Student: Which surface of the target does this nanobody cover? The target is a DUF503 domain-containing protein from an Omnitrophica bacterium.

Target sequence: MFIGYLKVDIYIPYCHSLKEKRQIIARIKERLRNKFNVSVAEKPSDKWQRSELSFVCVNYTKSCLDEIMLKIEEYIRFHNDLHILDTQKEIL

Starting binder: QVQLVETGGGLVQAGGSLRLSCAASGSVSSINKMGWFRQAPGKEREFVATITWSDGSTYYADSVKGRFTISRDNGKNMVYLQMHSLKPEDTAIYYCAALSEDDADPGYFEIYWGQGTQVTVSS

The predicted pose of the binder on its target:
């Protein structure tokens, strides 16, 4: 059994409030949780133009974890109002 | 359910220009965004540009900003990537991609990929 961990640091250039950020991030989290068998959490922050998301998933195959983490990253990158500043990927 | 076909790749000298085209067919009414990604040998596929279907807004990777322009045909299922001032580091396979989402079903989305077109920039 392997555990996949992905952390994504996101900049949201057109976000103007914490309420707006929460709506944007909630939509992303909901779609990814429904598409993939992952747990997701956002780091608490007062900065409405930044979001740090952490994803965890389990699988018996390392390649399946790599694929899921890649698809999550690609989905986020498709959103022209979100910039990935940094990623951290680990398989444990 | 969505098929994407890229054309327009080829060999070009540094400083030159190319225009890539992507035709979408199939279940195209559900497409929310289209874009271009690229993959150089030995590297991960990286984001290049996107266009939002509903309002035409665009976004570019920093490495191509000011040199590449993404556009679409109004009322058609075509997306273009106009590339200017090409550099050897732009050498890659360029993939057209489409994001299909359903606001009524938040768990539904798919990313469709074309087969890619090679762009080679010689010095």
């Amino acid at each position: 059994m392997f555990i996949g961990y992905l952390k994504v640091d996101i900049y949201i250039p057109y976000c103007h409030s914490l309420k707006e950020k929460r709506q944007i991030i909630a939509r992303i989290k909901e779609r990814l949780r429904n598409k993939f068998n992952v747990s997701v959490a956002e780091k608490p922050s007062d900065k409405w133009q930044r979001s740090e998301l952490s994803f965890v998933c389990v699988n018996y195959t390392k390649s399946c974890l790599d694929e899921i983490m890649l698809k999550i990253e690609e989905y986020i990158r498709f959103h022209n109002d979100l910039h990935i500043l940094d990623t951290q990927k680990e398989i444990l | 359910q969505v098929q994407l076909v890229e054309t327009g790749g080829g060999l070009v000298q540094a400083g030159g220009s190319l225009r890539l085209s992507c035709a979408a067919s199939g279940s195209v009414s559900s497409i929310n965004k289209m874009g271009w990604f690229r993959q150089a040998p030995g590297k991960e596929r990286e984001f290049v540009a996107t266009i939002t279907w509903s309002d035409g807004s665009t976004y570019y990777a920093d490495s191509v900003k000011g040199r590449f322009t993404i556009s679409r045909d109004n009322g058609k299922n075509m997306v273009y990537l106009q590339m200017h001032s090409l550099k050897p580091e732009d050498t890659a396979i360029y993939y057209c991609a489409a994001l299909s989402e359903d606001d009524a079903d938040p768990g539904y989305f798919e990313i469709y990929w074309g087969q890619g077109t090679q762009v080679t920039v010689s010095s």

Tutor: Numbering each chain sequentially, it covers the target's helical residues R27, R31, K35, E74, Y75, R77 and F78, the loop at H79 and N80, and strand residues H83 and K89. All structures and outcomes here come from a model, so they are plausible but unverified predictions.

Student: The first step edits the binder's CDR3. Is D103P predicted to weaken or strengthen binding?

Tutor: Neither; it's steady, and the starting design remains the incumbent. D103 forms salt bridges with target R27 and R31, whereas proline only grazes R31. Those charge pairs appear dispensable.

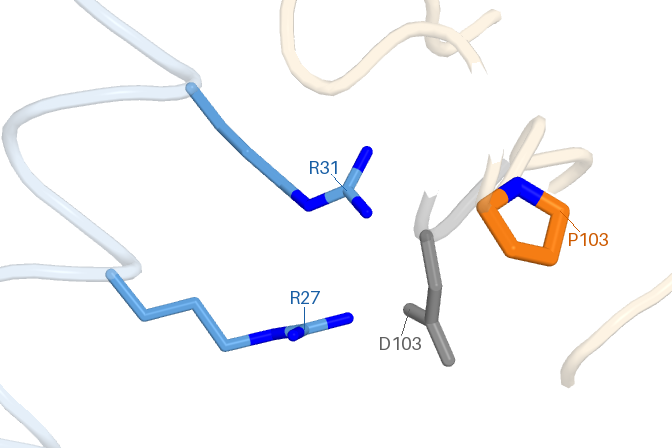
D103P beside target R27 and R31, with the old side chain gray, the new one orange and target residues blue. Here and below, any dashes link polar atoms that lie close in one sampled model; the discussion ignores those that don't recur across predictions.

Student: Does T52E/D103P/A104D, spanning CDR2 and CDR3, make this a better binder in the model?

Tutor: No, it's about the same, so the incumbent stays. Position 52 trades its hydrogen bond to target N80 for a faint contact, and position 103 again loses its salt bridges. Neither residue at 104 holds a steady contact, though binder P106 now rests against target E30.

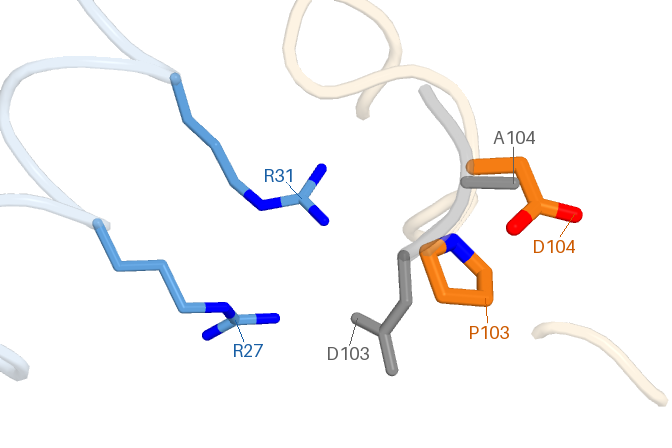
D103P and A104D with target R27 and R31.

Student: Is G35A, in CDR1, expected to improve binding?

Tutor: Yes, and it becomes the incumbent. Glycine hardly reaches target F78, while alanine sits against the ring, probably filling a small gap with its methyl group. Binder T50 also gains a hydrogen bond to the F78 backbone.

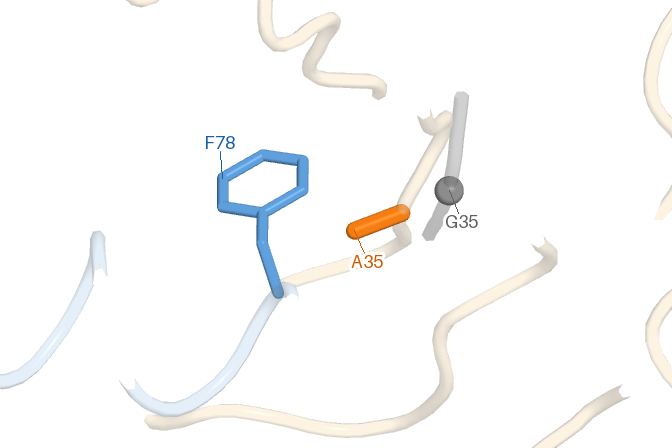
G35A with target F78.

Student: Does predicted binding get worse or better with D105Y, in CDR3?

Tutor: Much worse, most likely, so we keep the incumbent. D105 only brushes target R31, yet with tyrosine the model finds no reliable placement for the binder. The loop may not tolerate a bulky ring here, but that slight contact doesn't explain the result.

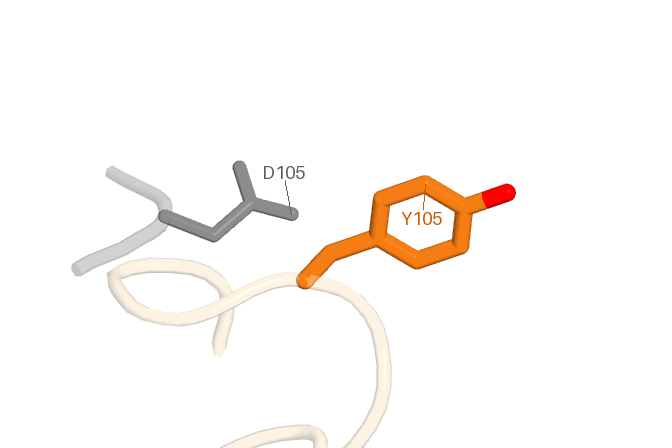
D105Y, with the variant laid onto the earlier design's pose and no target residue near enough to draw.

Student: Does L99P, also in CDR3, weaken or strengthen modelled binding?

Tutor: It strengthens it, giving a new incumbent. Leucine lies against target Y75 and F78; proline keeps only F78. The pose shifts, and binder T50 loses its bond to F78, while binder K33 gains hydrogen bonds to the backbone of target R77, H79 and L82. Lysine suits the exposed carbonyls at a helix end, so the gain may come from this reseating.

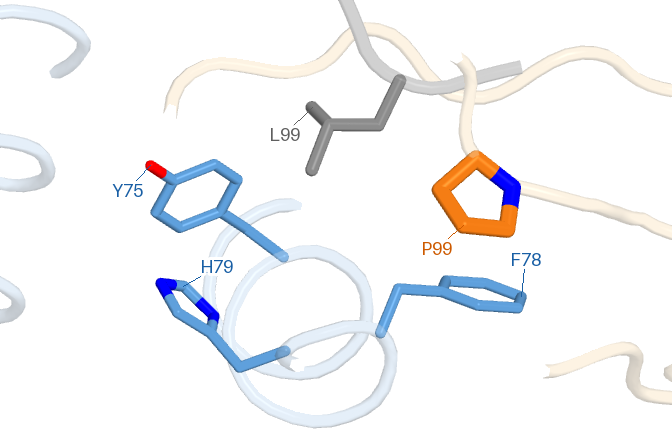
L99P with target Y75, F78 and H79.

Student: Is T52E alone predicted to make this a better binder?

Tutor: Yes, and it carries forward. Threonine now just skims target H83. Glutamate leans on H83 and hydrogen-bonds to the backbone of target D81, its reach apparently outweighing the nearby like charge. Binder D55 and Y108 also gain hydrogen bonds to target Y14 and N34, respectively.

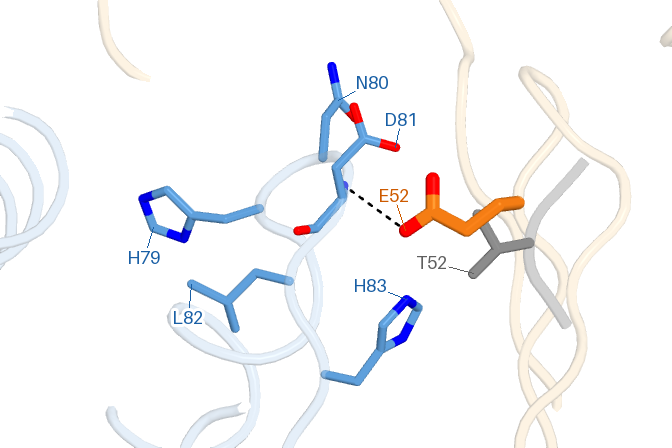
T52E with the target stretch from H79 to H83.

Student: On this incumbent, does D103P improve predicted binding?

Tutor: No, it makes it far worse, and is dropped. Neither residue at 103 has a steady target contact, but binder Y108 loses target N34, and binder F109 loses its backbone hydrogen bond to target Y75. Proline restricts the backbone, so it may disturb the rest of CDR3 in this setting.

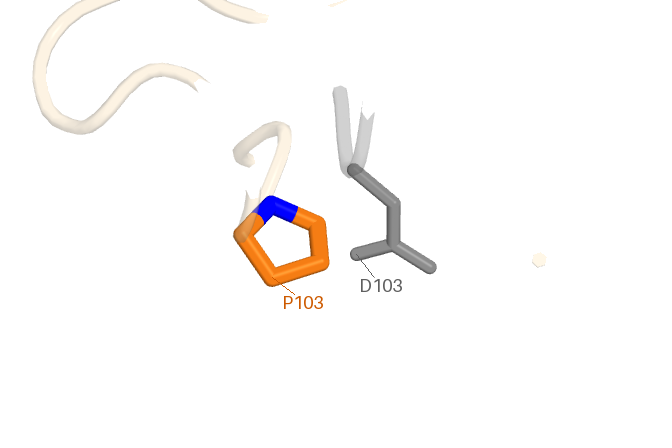
D103P, with the old binder laid onto the new pose and no target residue within drawing range.

Student: Is binding expected to get worse or better with F109S, further along CDR3?

Tutor: Far worse, so the incumbent holds. F109 nestles against target Y75, F78 and H79, with a backbone hydrogen bond to Y75. Serine retains only a glancing contact with F78, and is probably too small and polar for this aromatic patch.

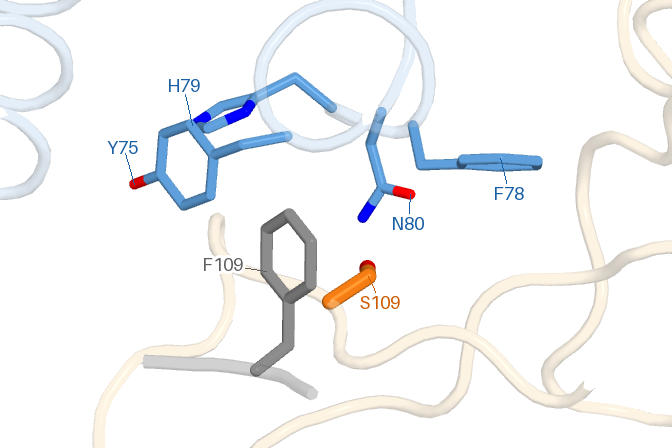
F109S with target Y75, F78, H79 and N80.

Student: Does F109W weaken or strengthen predicted binding?

Tutor: It weakens it greatly, and phenylalanine stays. Tryptophan touches the same aromatic residues and hydrogen-bonds to the target Y75 backbone, so its own contacts don't explain the drop. Its bulk may displace the framework: binder F37 loses target E74, and binder E44 loses its salt bridge with target K89.

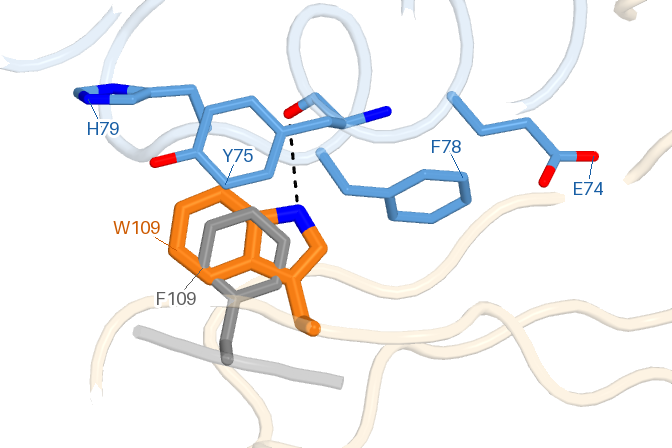
F109W with target E74, Y75, F78 and H79.

Student: Does S54R/D103P/A104D, across CDR2 and CDR3, make a better binder in the model?

Tutor: Yes, it does, and it becomes the incumbent. S54 hydrogen-bonds to target D81, which arginine merely grazes. Positions 103 and 104, previously without steady contacts, now engage. P103 rests on target H79, and its backbone hydrogen-bonds to target R27 and R31. D104 bonds to R27 through its backbone and also to target N80. The loop seems to present its carbonyls to the arginines, but no single edit can take the credit.

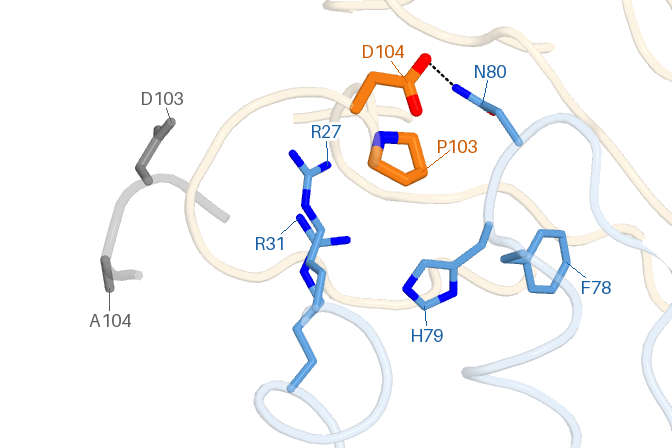
D103P and A104D with target R27, R31, F78, H79 and N80, the old binder laid onto the new pose.

Student: Is A97N, at the base of CDR3, predicted to improve binding?

Tutor: No, it makes binding much worse, and alanine stays. A97 fits against target F78, while the asparagine variant has no trustworthy pose. A larger, polar side chain probably suits that close hydrophobic contact poorly.

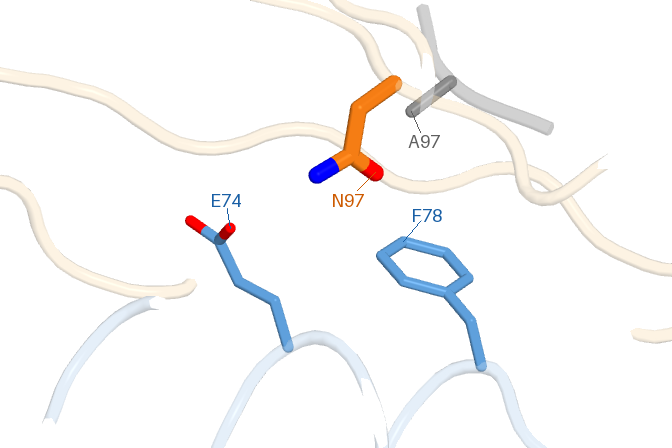
A97N with target E74 and F78.

Student: Does modelled binding get worse or better with D105N?

Tutor: Most likely neither, so the incumbent stands. The D105 backbone hydrogen-bonds to target R31, while asparagine has no lasting contact. Binder P103 also loses its bonds to the target arginines, but binder G107 gains one to R27, perhaps compensating.

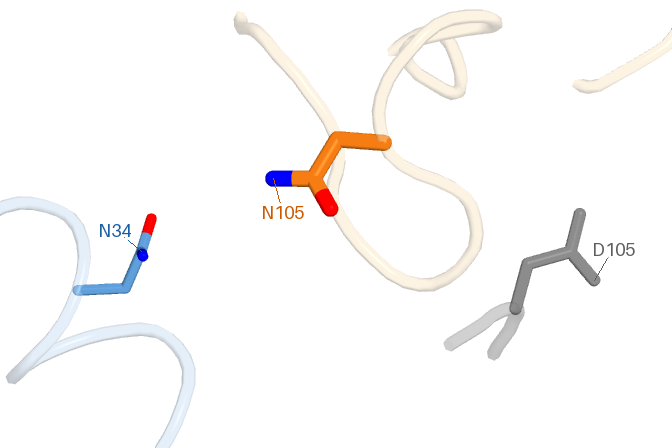
D105N with target N34, the old binder laid onto the new pose.

Student: Is the reversion E52T expected to weaken or strengthen binding?

Tutor: It weakens it sharply, so glutamate remains. Threonine loses the hydrogen bond to the target D81 backbone and only brushes H83. Binder P103 and D104 also let go of target R27. This supports the idea that glutamate's reach helps anchor this pose.

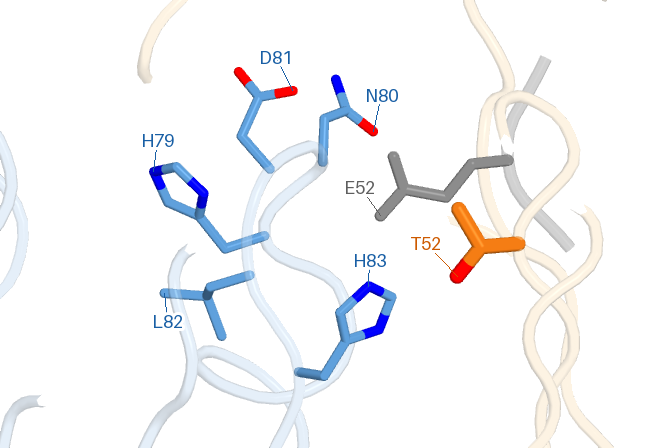
E52T with target residues H79 through H83.

Student: Does P106A, in CDR3, make this a better binder by prediction?

Tutor: No, it's about the same, and isn't kept. Proline scarcely meets target R31, whereas alanine's backbone hydrogen-bonds to R27 and R31. Binder D104 and D105 lose their backbone bonds to those arginines, so the loop seems simply to swap partners.

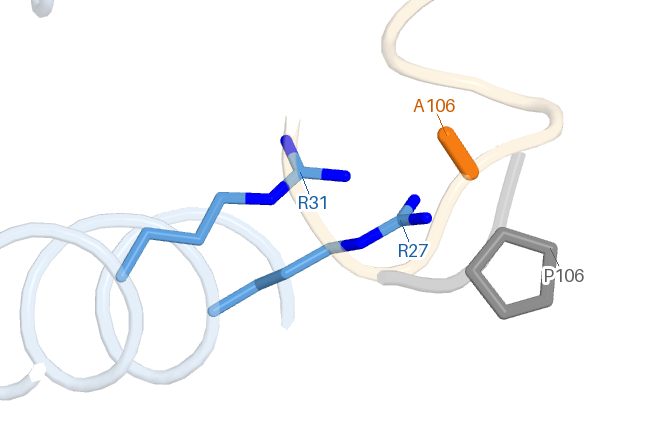
P106A with target R27 and R31.

Student: Does R54A, in CDR2, improve computed binding?

Tutor: No, it makes it far worse, and the incumbent stays. Arginine only skims target D81, and alanine makes no steady contact, while binder Y59 picks up target L85. Such small changes don't account for so large a drop.

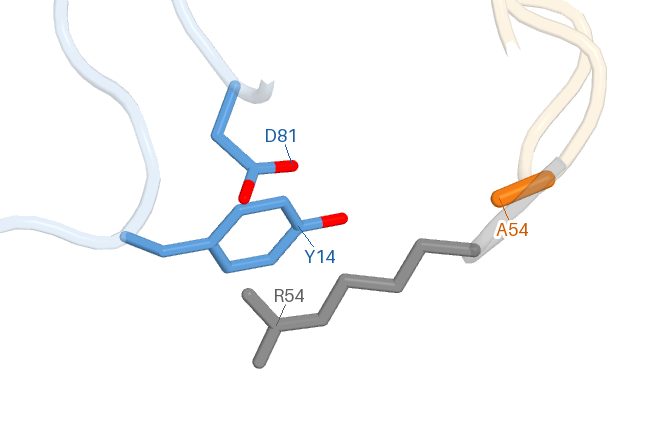
R54A with target Y14 and D81.

Student: Is binding predicted to get worse or better with R54K?

Tutor: Much worse, most likely, so arginine is retained. Lysine forms a salt bridge with target D81, but binder F109 loses its contact with target R31 and its hydrogen bond to target Y75. Positive charge alone seems insufficient, and why arginine is preferred remains unclear.

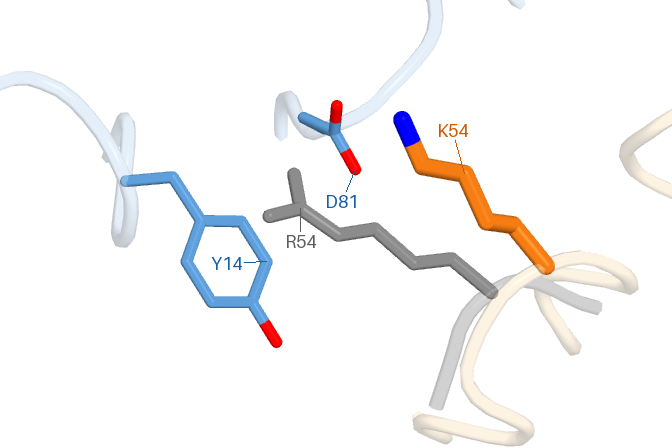
R54K with target Y14 and D81.

Student: Does F109L weaken or strengthen binding in the model?

Tutor: It weakens it severely, leaving the incumbent in place. Phenylalanine now contacts target R31, Y75, F78 and H79; with leucine, the binder can't be placed with confidence. Together with serine and tryptophan, this suggests that the site needs a flat ring of just this size.

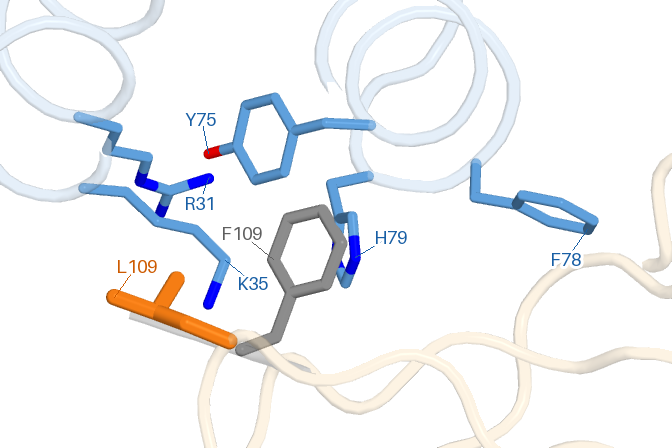
F109L with target R31, K35, Y75, F78 and H79.

Student: Which design is best overall?

Tutor: The incumbent carrying G35A/T52E/S54R/L99P/D103P/A104D. It is predicted to bind far better than the start, and its interface is modelled with confidence.

Final binder: QVQLVETGGGLVQAGGSLRLSCAASGSVSSINKMAWFRQAPGKEREFVATIEWRDGSTYYADSVKGRFTISRDNGKNMVYLQMHSLKPEDTAIYYCAAPSEDPDDPGYFEIYWGQGTQVTVSS

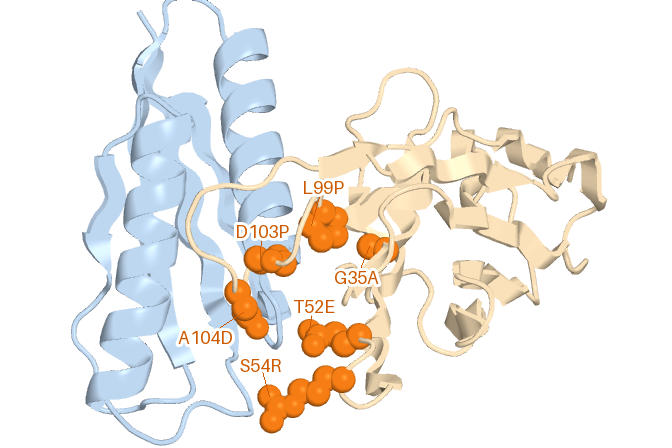
The whole final complex, with the target pale blue, the binder pale orange and side chains that differ from the start as orange spheres.

Student: So what does this target want from a binder?

Tutor: The predictions favor a close hydrophobic fit around target F78: alanine at binder positions 35 and 97, proline at 99 and phenylalanine at 109. Binder F37 and I111 also line this patch, though neither is varied here.

Around it, they favor hydrogen bonds involving backbone. Binder K33 meets the target's helix end, E52 reaches target D81, and the CDR3 backbone meets target R27 and R31. Arginine is preferred at 54, and P103 helps only as part of the set with R54 and D104. Binder E44, R45 and E110 form salt bridges with target K89, E74 and K35, respectively, whose value is untested.

Binder positions 105 and 106 tolerate asparagine and alanine, respectively. The predictions argue against tyrosine at 105, asparagine at 97, a return to threonine at 52, alanine or lysine at 54, and serine, leucine or tryptophan at 109.